# Mutating a nanobody against a TusA family sulfurtransferase

The target was a bacterial sulfurtransferase of the TusA family, possibly a single domain of it, and the binder was a 120-residue nanobody.

Target sequence: MESVEIKARGIDNGKFPIVLTKRIVEILREPEMSIEVKAGQITEDVCLLLDSIGYVVTAKKPMDGWMMLKAVKAKRQ

Starting nanobody: DVQLVESGGGLVQAGGSLGLSCAASGTILIIIMAGWYRQAPGKQREMVATSIIGEPPYYADSAKGRFTISRDNAKNTVYLQMNSLKPEDTAVYYCNYFLLTPHKRVDEYWGQGTQVTVSS

The two are predicted to dock like this:
Amino acid sequence: MESVEIKARGIDNGKFPIVLTKRIVEILREPEMSIEVKAGQITEDVCLLLDSIGYVVTAKKPMDGWMMLKAVKAKRQ
Amino acid sequence: DVQLVESGGGLVQAGGSLGLSCAASGTILIIIMAGWYRQAPGKQREMVATSIIGEPPYYADSAKGRFTISRDNAKNTVYLQMNSLKPEDTAVYYCNYFLLTPHKRVDEYWGQGTQVTVSS
């Protein structure tokens, strides 16, 4: 399964991880991804973005001040 | 492996101009996000300008109208043109990249910093 790894846990700006994730999805269109982002509101906003563009978040793993997210593109049967 | 090299820093009088550049070397596919940050002694590092592919540039309020971020994707280089410089712009300036590599990984990279000093 094709996937992309996005290491964005260093981004403090609340908007940039959302825009970054959206652009990567548009460029690569991978069915699976993992994303590292700061914990808190940034994580929630990235999850909302992923849902809005057709991805299901399948894992949220808390780390020390950041989150590892896994998401897969929802398939239509 | 990827390395970032900043250049263009120096001493300039207030009201003057200075151009910074940040070149990436190594195997990369795309610069997804690039930015310039600055840190004065005893202060927190702050964003000055950010370029995200497919987006208009983002600027801190202190930089709007005076600074311009641009990029040359063929050279894997990002620039910061700084005009109308003020003593409060004195800081170490760092470039920051989020790069897509051939291994489908987007990673963060930082330059070593270049000193900008604006005399009154």
């Amino acid at each position: 399964m094709e996937s992309v790894e996005i290491k964005a846990r260093g981004i403090d700006n609340g908007k940039f991880p959302i825009v970054l994730t959206k652009r990567i999805v548009e460029i690569l269109r991978e069915p699976e991804m993992s994303i590292e982002v700061k914990a808190g509101q940034i994580t929630e906003d990235v999850c909302l973005l992923l849902d809005s563009i057709g991805y299901v978040v399948t894992a949220k793993k808390p780390m020390d001040g950041w989150m590892m997210l896994k998401a897969v593109k929802a398939k239509r049967q | 492996d990827v390395q970032l090299v900043e250049s263009g820093g120096g001493l300039v009088q207030a009201g003057g101009s200075l151009g910074l550049s940040c070149a990436a070397s190594g195997t990369i596919l795309i610069i997804i996000m690039a930015g310039w940050y600055r840190q004065a002694p005893g202060k927190q590092r702050e964003m000055v300008a950010t370029s995200i592919i497919g987006e208009p540039p983002y600027y801190a309020d202190s930089a709007k109208g005076r600074f311009t971020i641009s990029r040359d994707n063929a050279k894997n280089t990002v620039y910061l043109q700084m005009n109308s410089l003020k003593p409060e712009d004195t800081a170490v300036y760092y470039c920051n990249y989020f790069l897509l590599t051939p291994h489908k990984r987007v990673d963060e990279y930082w330059g070593q910093g270049t000193q900008v000093t604006v005399s009154s």

The site on the target combined a strand running from Ser3 to Lys7, nearby loops, and a largely hydrophobic helical surface from Phe16 to Leu28. Residues are numbered sequentially along each chain, not by an antibody scheme, and mutations always belong to the binder.

All structures and binding changes were computed, not measured. Each variant was compared with its parent, the best design up to that point.

## 1. Tyr58Ile

With Tyr58Ile, the binder was predicted to grip the target worse. In CDR2, the tyrosine had rested against target Lys15 and Phe16, whereas isoleucine reached only Phe16. A broad aromatic ring probably covered this patch better than a short, branched side chain. Tyr58 stayed.

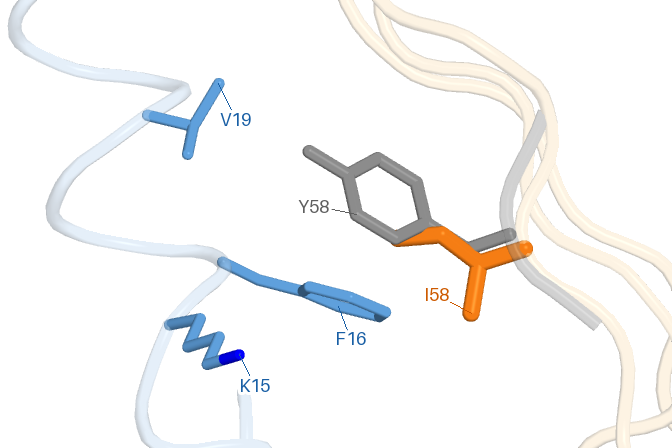
Tyr58Ile is shown with the old side chain in gray, the new one in orange, and target Lys15, Phe16 and Val19 in blue. Here and below, any dashes link polar atoms that lie close in one sampled model; the description keeps to bonds found in a majority of the models.

## 2. Phe98Asp + Val106Met

Predicted binding under Phe98Asp + Val106Met was severely impaired. In the parent's CDR3, Phe98 touched target Ile11, while Val106 lay against target Ile6 and Ile24 and formed backbone hydrogen bonds with Glu5 and Lys7. The variant could not be placed reliably and was dropped. Either a charge on a hydrophobic surface or crowding by methionine may have been responsible.

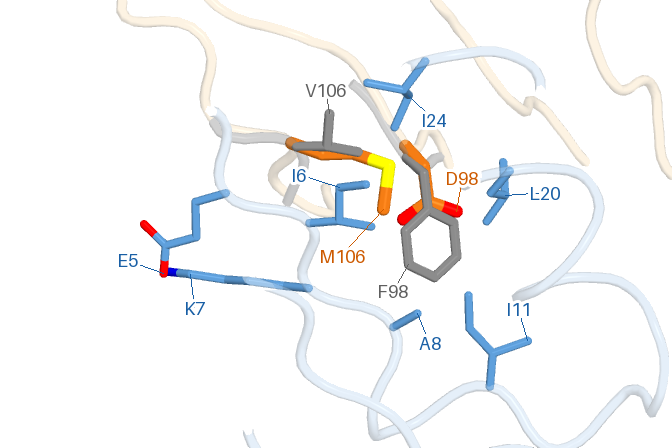
Phe98Asp + Val106Met is shown with target Glu5 to Ala8, Ile11, Leu20 and Ile24.

## 3. Ile53Pro

When the binder carried Ile53Pro, its computed affinity fell sharply. Ile53 in CDR2 had held target Arg23 through both packing and a backbone hydrogen bond, but proline only grazed it. Binder Glu55 also lost its salt bridge to Arg23, and Met33 and Ile52 lost contact with target Ile11 and Phe16, respectively. Proline's rigid backbone probably distorted the loop, and Ile53 was retained.

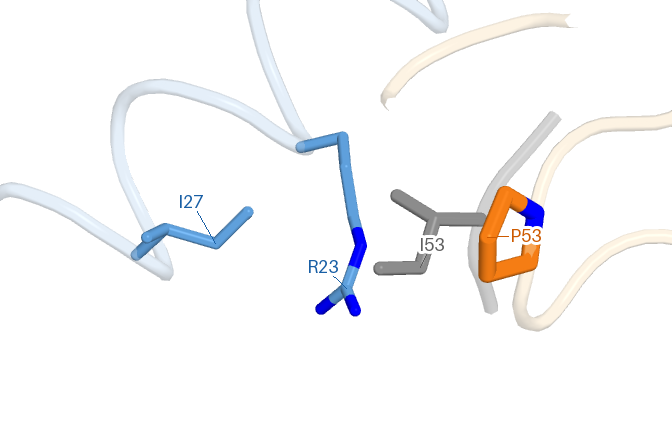
Ile53Pro is shown beside target Arg23 and Ile27.

## 4. Asp107Tyr

Carrying Asp107Tyr, the binder formed a weaker modelled interaction than its parent. Both side chains at this CDR3 position lay against target Lys7. Binder Arg105 no longer sat close to that like charge, yet any relief was insufficient. An acid may simply have suited the positive lysine better than an aromatic ring, and the parent stood.

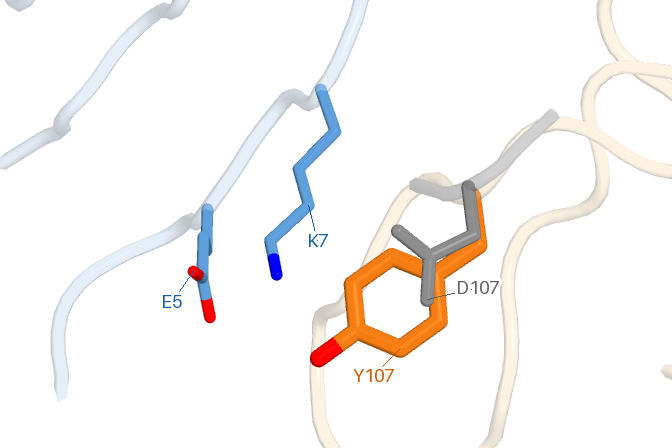
Asp107Tyr is shown with target Glu5 and Lys7.

## 5. Ile32Leu + Thr101Leu

Following Ile32Leu + Thr101Leu, the binder was predicted to bind more strongly. Leu32 in CDR1 met target Leu20 and Ile24, as isoleucine had, and position 101 in CDR3 made no stable contact before or after. Elsewhere, binder Phe98 gained target Ala8, and binder Arg105 was no longer near target Lys7. Leucine may have fitted the helix better, but neither mutation was tested alone. Both were carried forward.

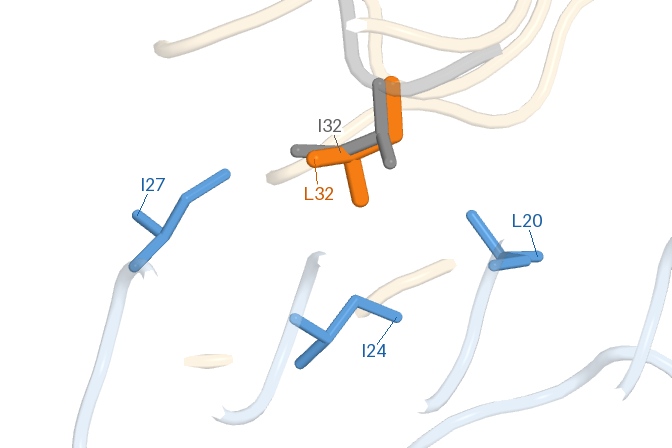
Ile32Leu is shown with target Leu20, Ile24 and Ile27.

## 6. Thr50Lys + Leu100Ala + Asp107Trp

The Thr50Lys + Leu100Ala + Asp107Trp variant was predicted to bind far worse. The original residues had touched target Phe16, Leu28 and Lys7, respectively. The mutations put a charge beside an aromatic patch, shortened a hydrophobic side chain and removed an acid near a lysine. Any could have hurt, and no dependable structure emerged to distinguish them. None was kept.

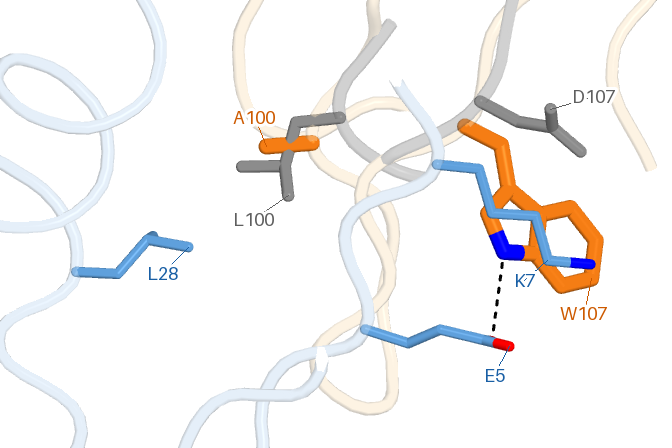
Leu100Ala + Asp107Trp is shown with target Glu5, Lys7 and Leu28.

## 7. Thr50Pro + Ile53Leu

With Thr50Pro + Ile53Leu, the modelled grip was much worse. Pro50 still touched target Phe16, and Leu53 kept the backbone hydrogen bond to target Arg23 but no longer packed against it. Binder Gly54 lost its own hydrogen bond to Arg23, while Met33 and Tyr58 parted from target Ile11 and Lys15, respectively. Either mutation might have shifted CDR2, and both were discarded.

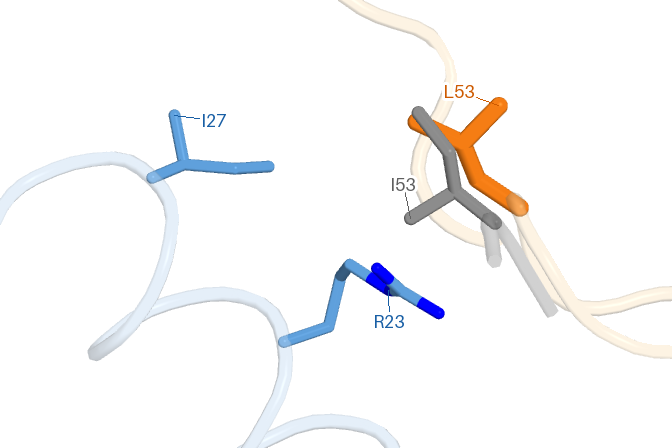
Ile53Leu is shown beside target Arg23 and Ile27.

## 8. Lys104Arg

Computed binding under Lys104Arg was impaired. Lys104 in CDR3 had touched target Glu2, Val4 and Glu30, forming a salt bridge with Glu30 and a backbone hydrogen bond with Glu5. Arginine preserved everything except the Glu2 contact. Since the charge was unchanged, its wider, flat tip may have fitted less well. Lysine stayed.

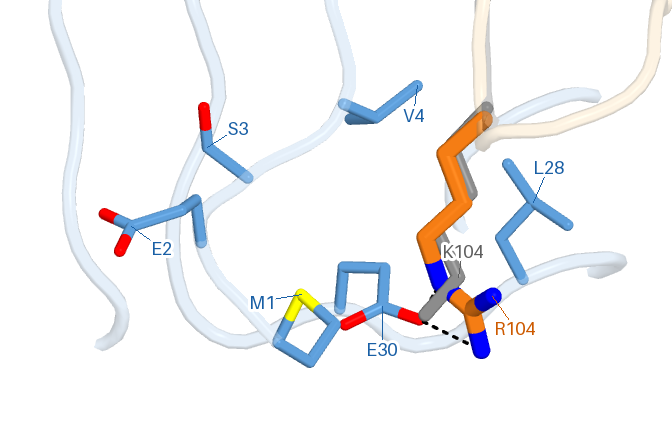
Lys104Arg is shown with target Met1 to Val4, Leu28 and Glu30.

## 9. Leu32Tyr + Gly54Trp + Tyr58Asp

When the binder carried Leu32Tyr + Gly54Trp + Tyr58Asp, its predicted affinity fell steeply. Leu32 had rested on target Leu20 and Ile24, the Gly54 backbone had bonded to target Arg23, and Tyr58 had covered target Lys15 and Phe16. No trustworthy arrangement was found for the variant, so crowding at the helix and loss of aromatic packing remained only possible causes. The parent stood.

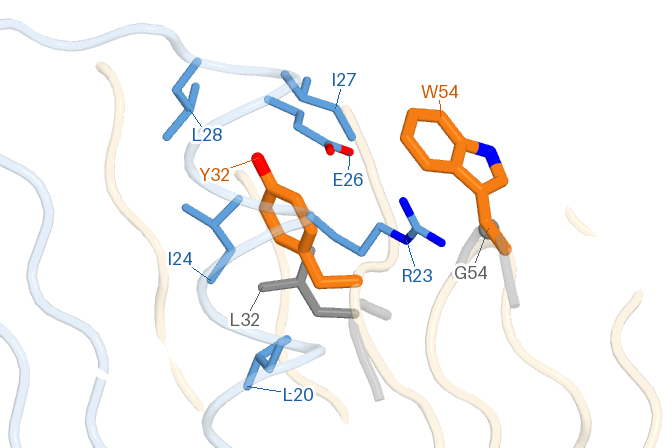
Leu32Tyr + Gly54Trp is shown with target Leu20, Arg23, Ile24 and Glu26 to Leu28.

## 10. His103Ser + Arg105Val + Asp107Glu

Carrying His103Ser + Arg105Val + Asp107Glu, the binder formed a stronger predicted interaction than its parent. Arg105 had only brushed target Glu5, whereas Val105 lay against both Glu5 and Lys7. Glu107 added a salt bridge to target Lys7. Ser103 gave up histidine's faint contact with target Glu2, and binder Lys104 lost target Val4.

Valine's preference for strands and glutamate's longer reach could both have helped, although their effects were not separated. All three CDR3 mutations entered the parent.

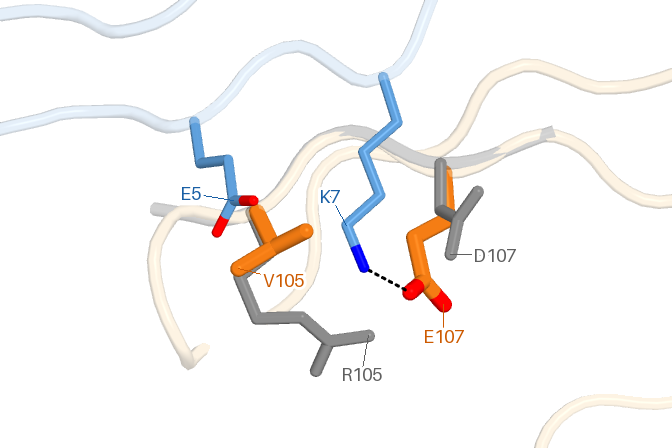
Arg105Val + Asp107Glu is shown with target Glu5 and Lys7.

## 11. Phe98Glu + Glu108Ser

The Phe98Glu + Glu108Ser variant was predicted to bind worse. Glu98 still touched target Ile11, but offered a charged group where a hydrophobic ring had been. Ser108 lost the glancing contacts that glutamate had made with target Lys7 and Gly10. The mismatch at position 98 was a plausible cause, though not an isolated one. Neither mutation was kept.

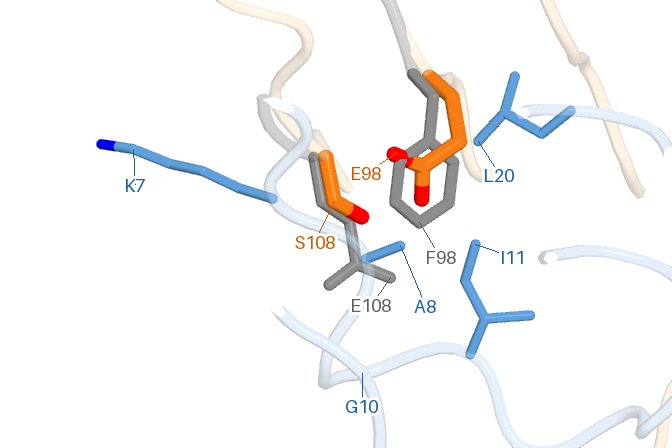
Phe98Glu + Glu108Ser is shown with target Lys7, Ala8, Gly10, Ile11 and Leu20.

## 12. Ile53Tyr + Glu55Val + Tyr58Met

With Ile53Tyr + Glu55Val + Tyr58Met, the computed grip was worse. Tyr53 still touched target Ile27 but lost both the packing and the hydrogen bond at Arg23. Val55 scarcely reached target Val19, where glutamate had rested, and Met58 kept target Phe16 but not Lys15. A new contact between binder Leu100 and target Ile24 apparently did not offset the looser CDR2, and the variant was dropped.

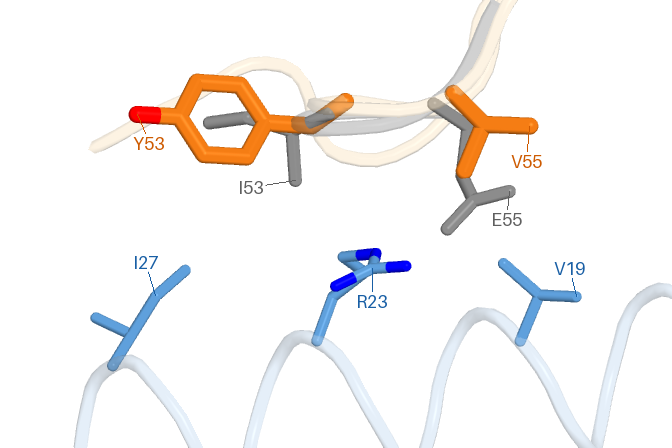
Ile53Tyr + Glu55Val is shown with target Val19, Arg23 and Ile27.

## 13. Ile30Arg + Ile52Val

Modelled binding under Ile30Arg + Ile52Val was impaired. Position 30 in CDR1 only skimmed target Ile27 with either side chain. In CDR2, Ile52 had spanned target Phe16 and Val19, while valine, one carbon smaller, reached only Val19. That lost packing could explain the result, though the new arginine may also have contributed. Both isoleucines stayed.

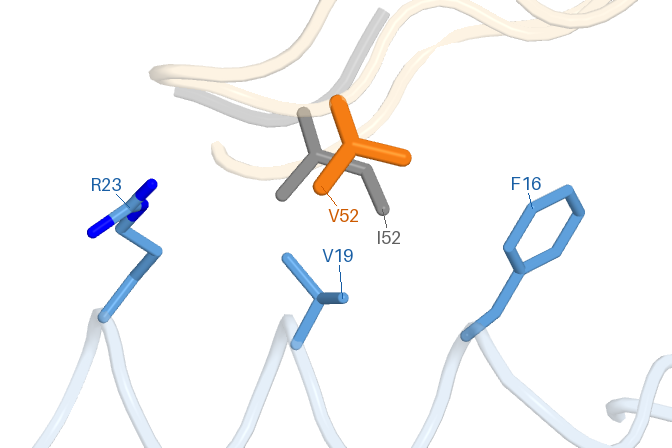
Ile52Val is shown with target Phe16, Val19 and Arg23.

## 14. Leu100Ile

When the binder carried Leu100Ile, its predicted affinity fell. Both isomers touched target Leu28 from CDR3. Binder Met33 exchanged target Ile11 for Leu20, and binder Phe98 gained target Ile6 and Lys7. These contacts did not explain the decline. Leucine was retained.

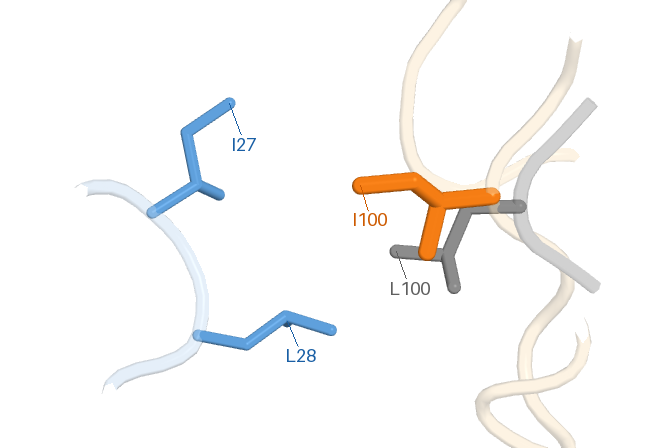
Leu100Ile is shown beside target Ile27 and Leu28.

## 15. Val106Ala

Carrying Val106Ala, the binder formed a stronger computed interaction than its parent. Alanine kept the backbone hydrogen bonds to target Glu5 and Lys7 but gave up valine's packing against Ile6 and Ile24. Binder Phe98 gained target Ile6 and Lys7, and binder Met33 moved from target Ile11 to Leu20. Binder Leu32 and Tyr58 lost target Leu20 and Lys15, respectively.

A smaller side chain may have let CDR3 settle more comfortably against the strand. However, the same Phe98 and Met33 shifts had accompanied Leu100Ile, so they could not alone explain the gain. Ala106 was carried forward.

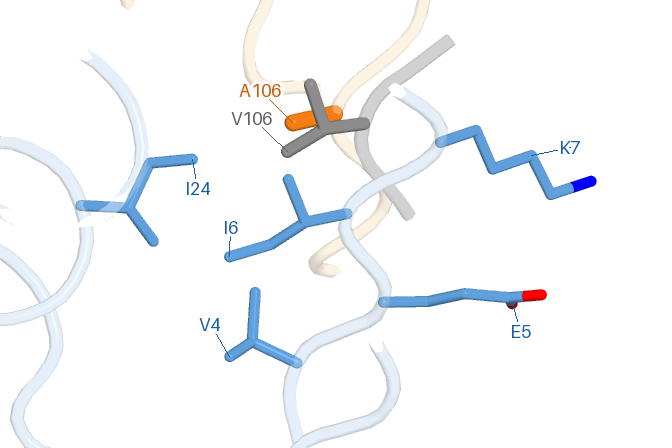
Val106Ala is shown with target Val4 to Lys7 and Ile24.

## 16. Tyr58Phe + Lys104Arg + Glu107Trp

Following Tyr58Phe + Lys104Arg + Glu107Trp, the binder was predicted to bind far more weakly. Phe58 touched target Lys15 as well as Phe16. Arg104 kept the bonds to target Glu5 and Glu30 and added a salt bridge to Glu2, but lost packing against Val4, Leu28 and Glu30. Trp107 still met target Lys7, without a complementary charge. Binder Val105 gained target Glu5, while binder Glu108 lost target Ile11.

Earlier single mutations cast suspicion on positions 104 and 107, though the cause was not isolated here. The variant was discarded.

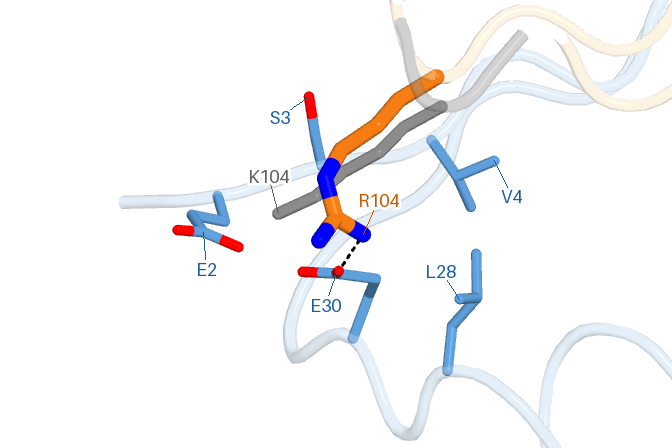
Lys104Arg is shown with target Glu2 to Val4, Leu28 and Glu30.

## The resulting design

The best design was variant 15, carrying Ile32Leu + Thr101Leu + His103Ser + Arg105Val + Val106Ala + Asp107Glu. It was predicted to bind far better than the starting nanobody, and its interface was modelled with confidence.

Final sequence: DVQLVESGGGLVQAGGSLGLSCAASGTILIILMAGWYRQAPGKQREMVATSIIGEPPYYADSAKGRFTISRDNAKNTVYLQMNSLKPEDTAVYYCNYFLLLPSKVAEEYWGQGTQVTVSS

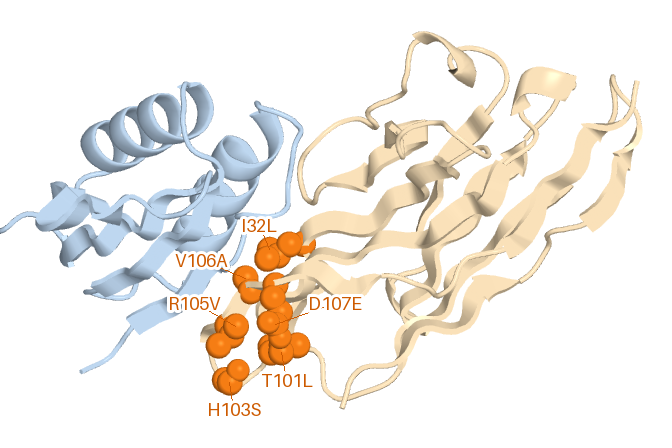
The final complex is shown with the target in pale blue, the binder in pale orange, and side chains that differ from the start as orange spheres.

## What this target wants from a binder

Along the target strand, the predictions favored backbone pairing from binder positions 104 and 106 to target Glu5 and Lys7. Alanine was preferred to valine at 106, and lysine to arginine at 104, opposite target Glu30. Binder Val105 and Glu107 were favored as part of a group, although the Glu107 salt bridge did not persist in the final model.

Over the helix and adjoining surface, the predictions favored hydrophobic binder residues of particular shapes: Leu32 at target Ile24, Leu100 at target Leu28, Ile52 and aromatic Tyr58 at target Phe16, and Phe98 among target Ile6, Ile11 and Leu20. Target Arg23 was held by the backbones of binder Ile53 and Gly54 and the charge of Glu55.

The predictions disfavored proline at binder position 53, isoleucine at 58 or 100, and an aromatic ring in place of the acid at 107. Less certainly, because these mutations came in combinations, they also disfavored acids at 58 or 98, lysine or proline at 50, and bulky rings at 32, 53 or 54.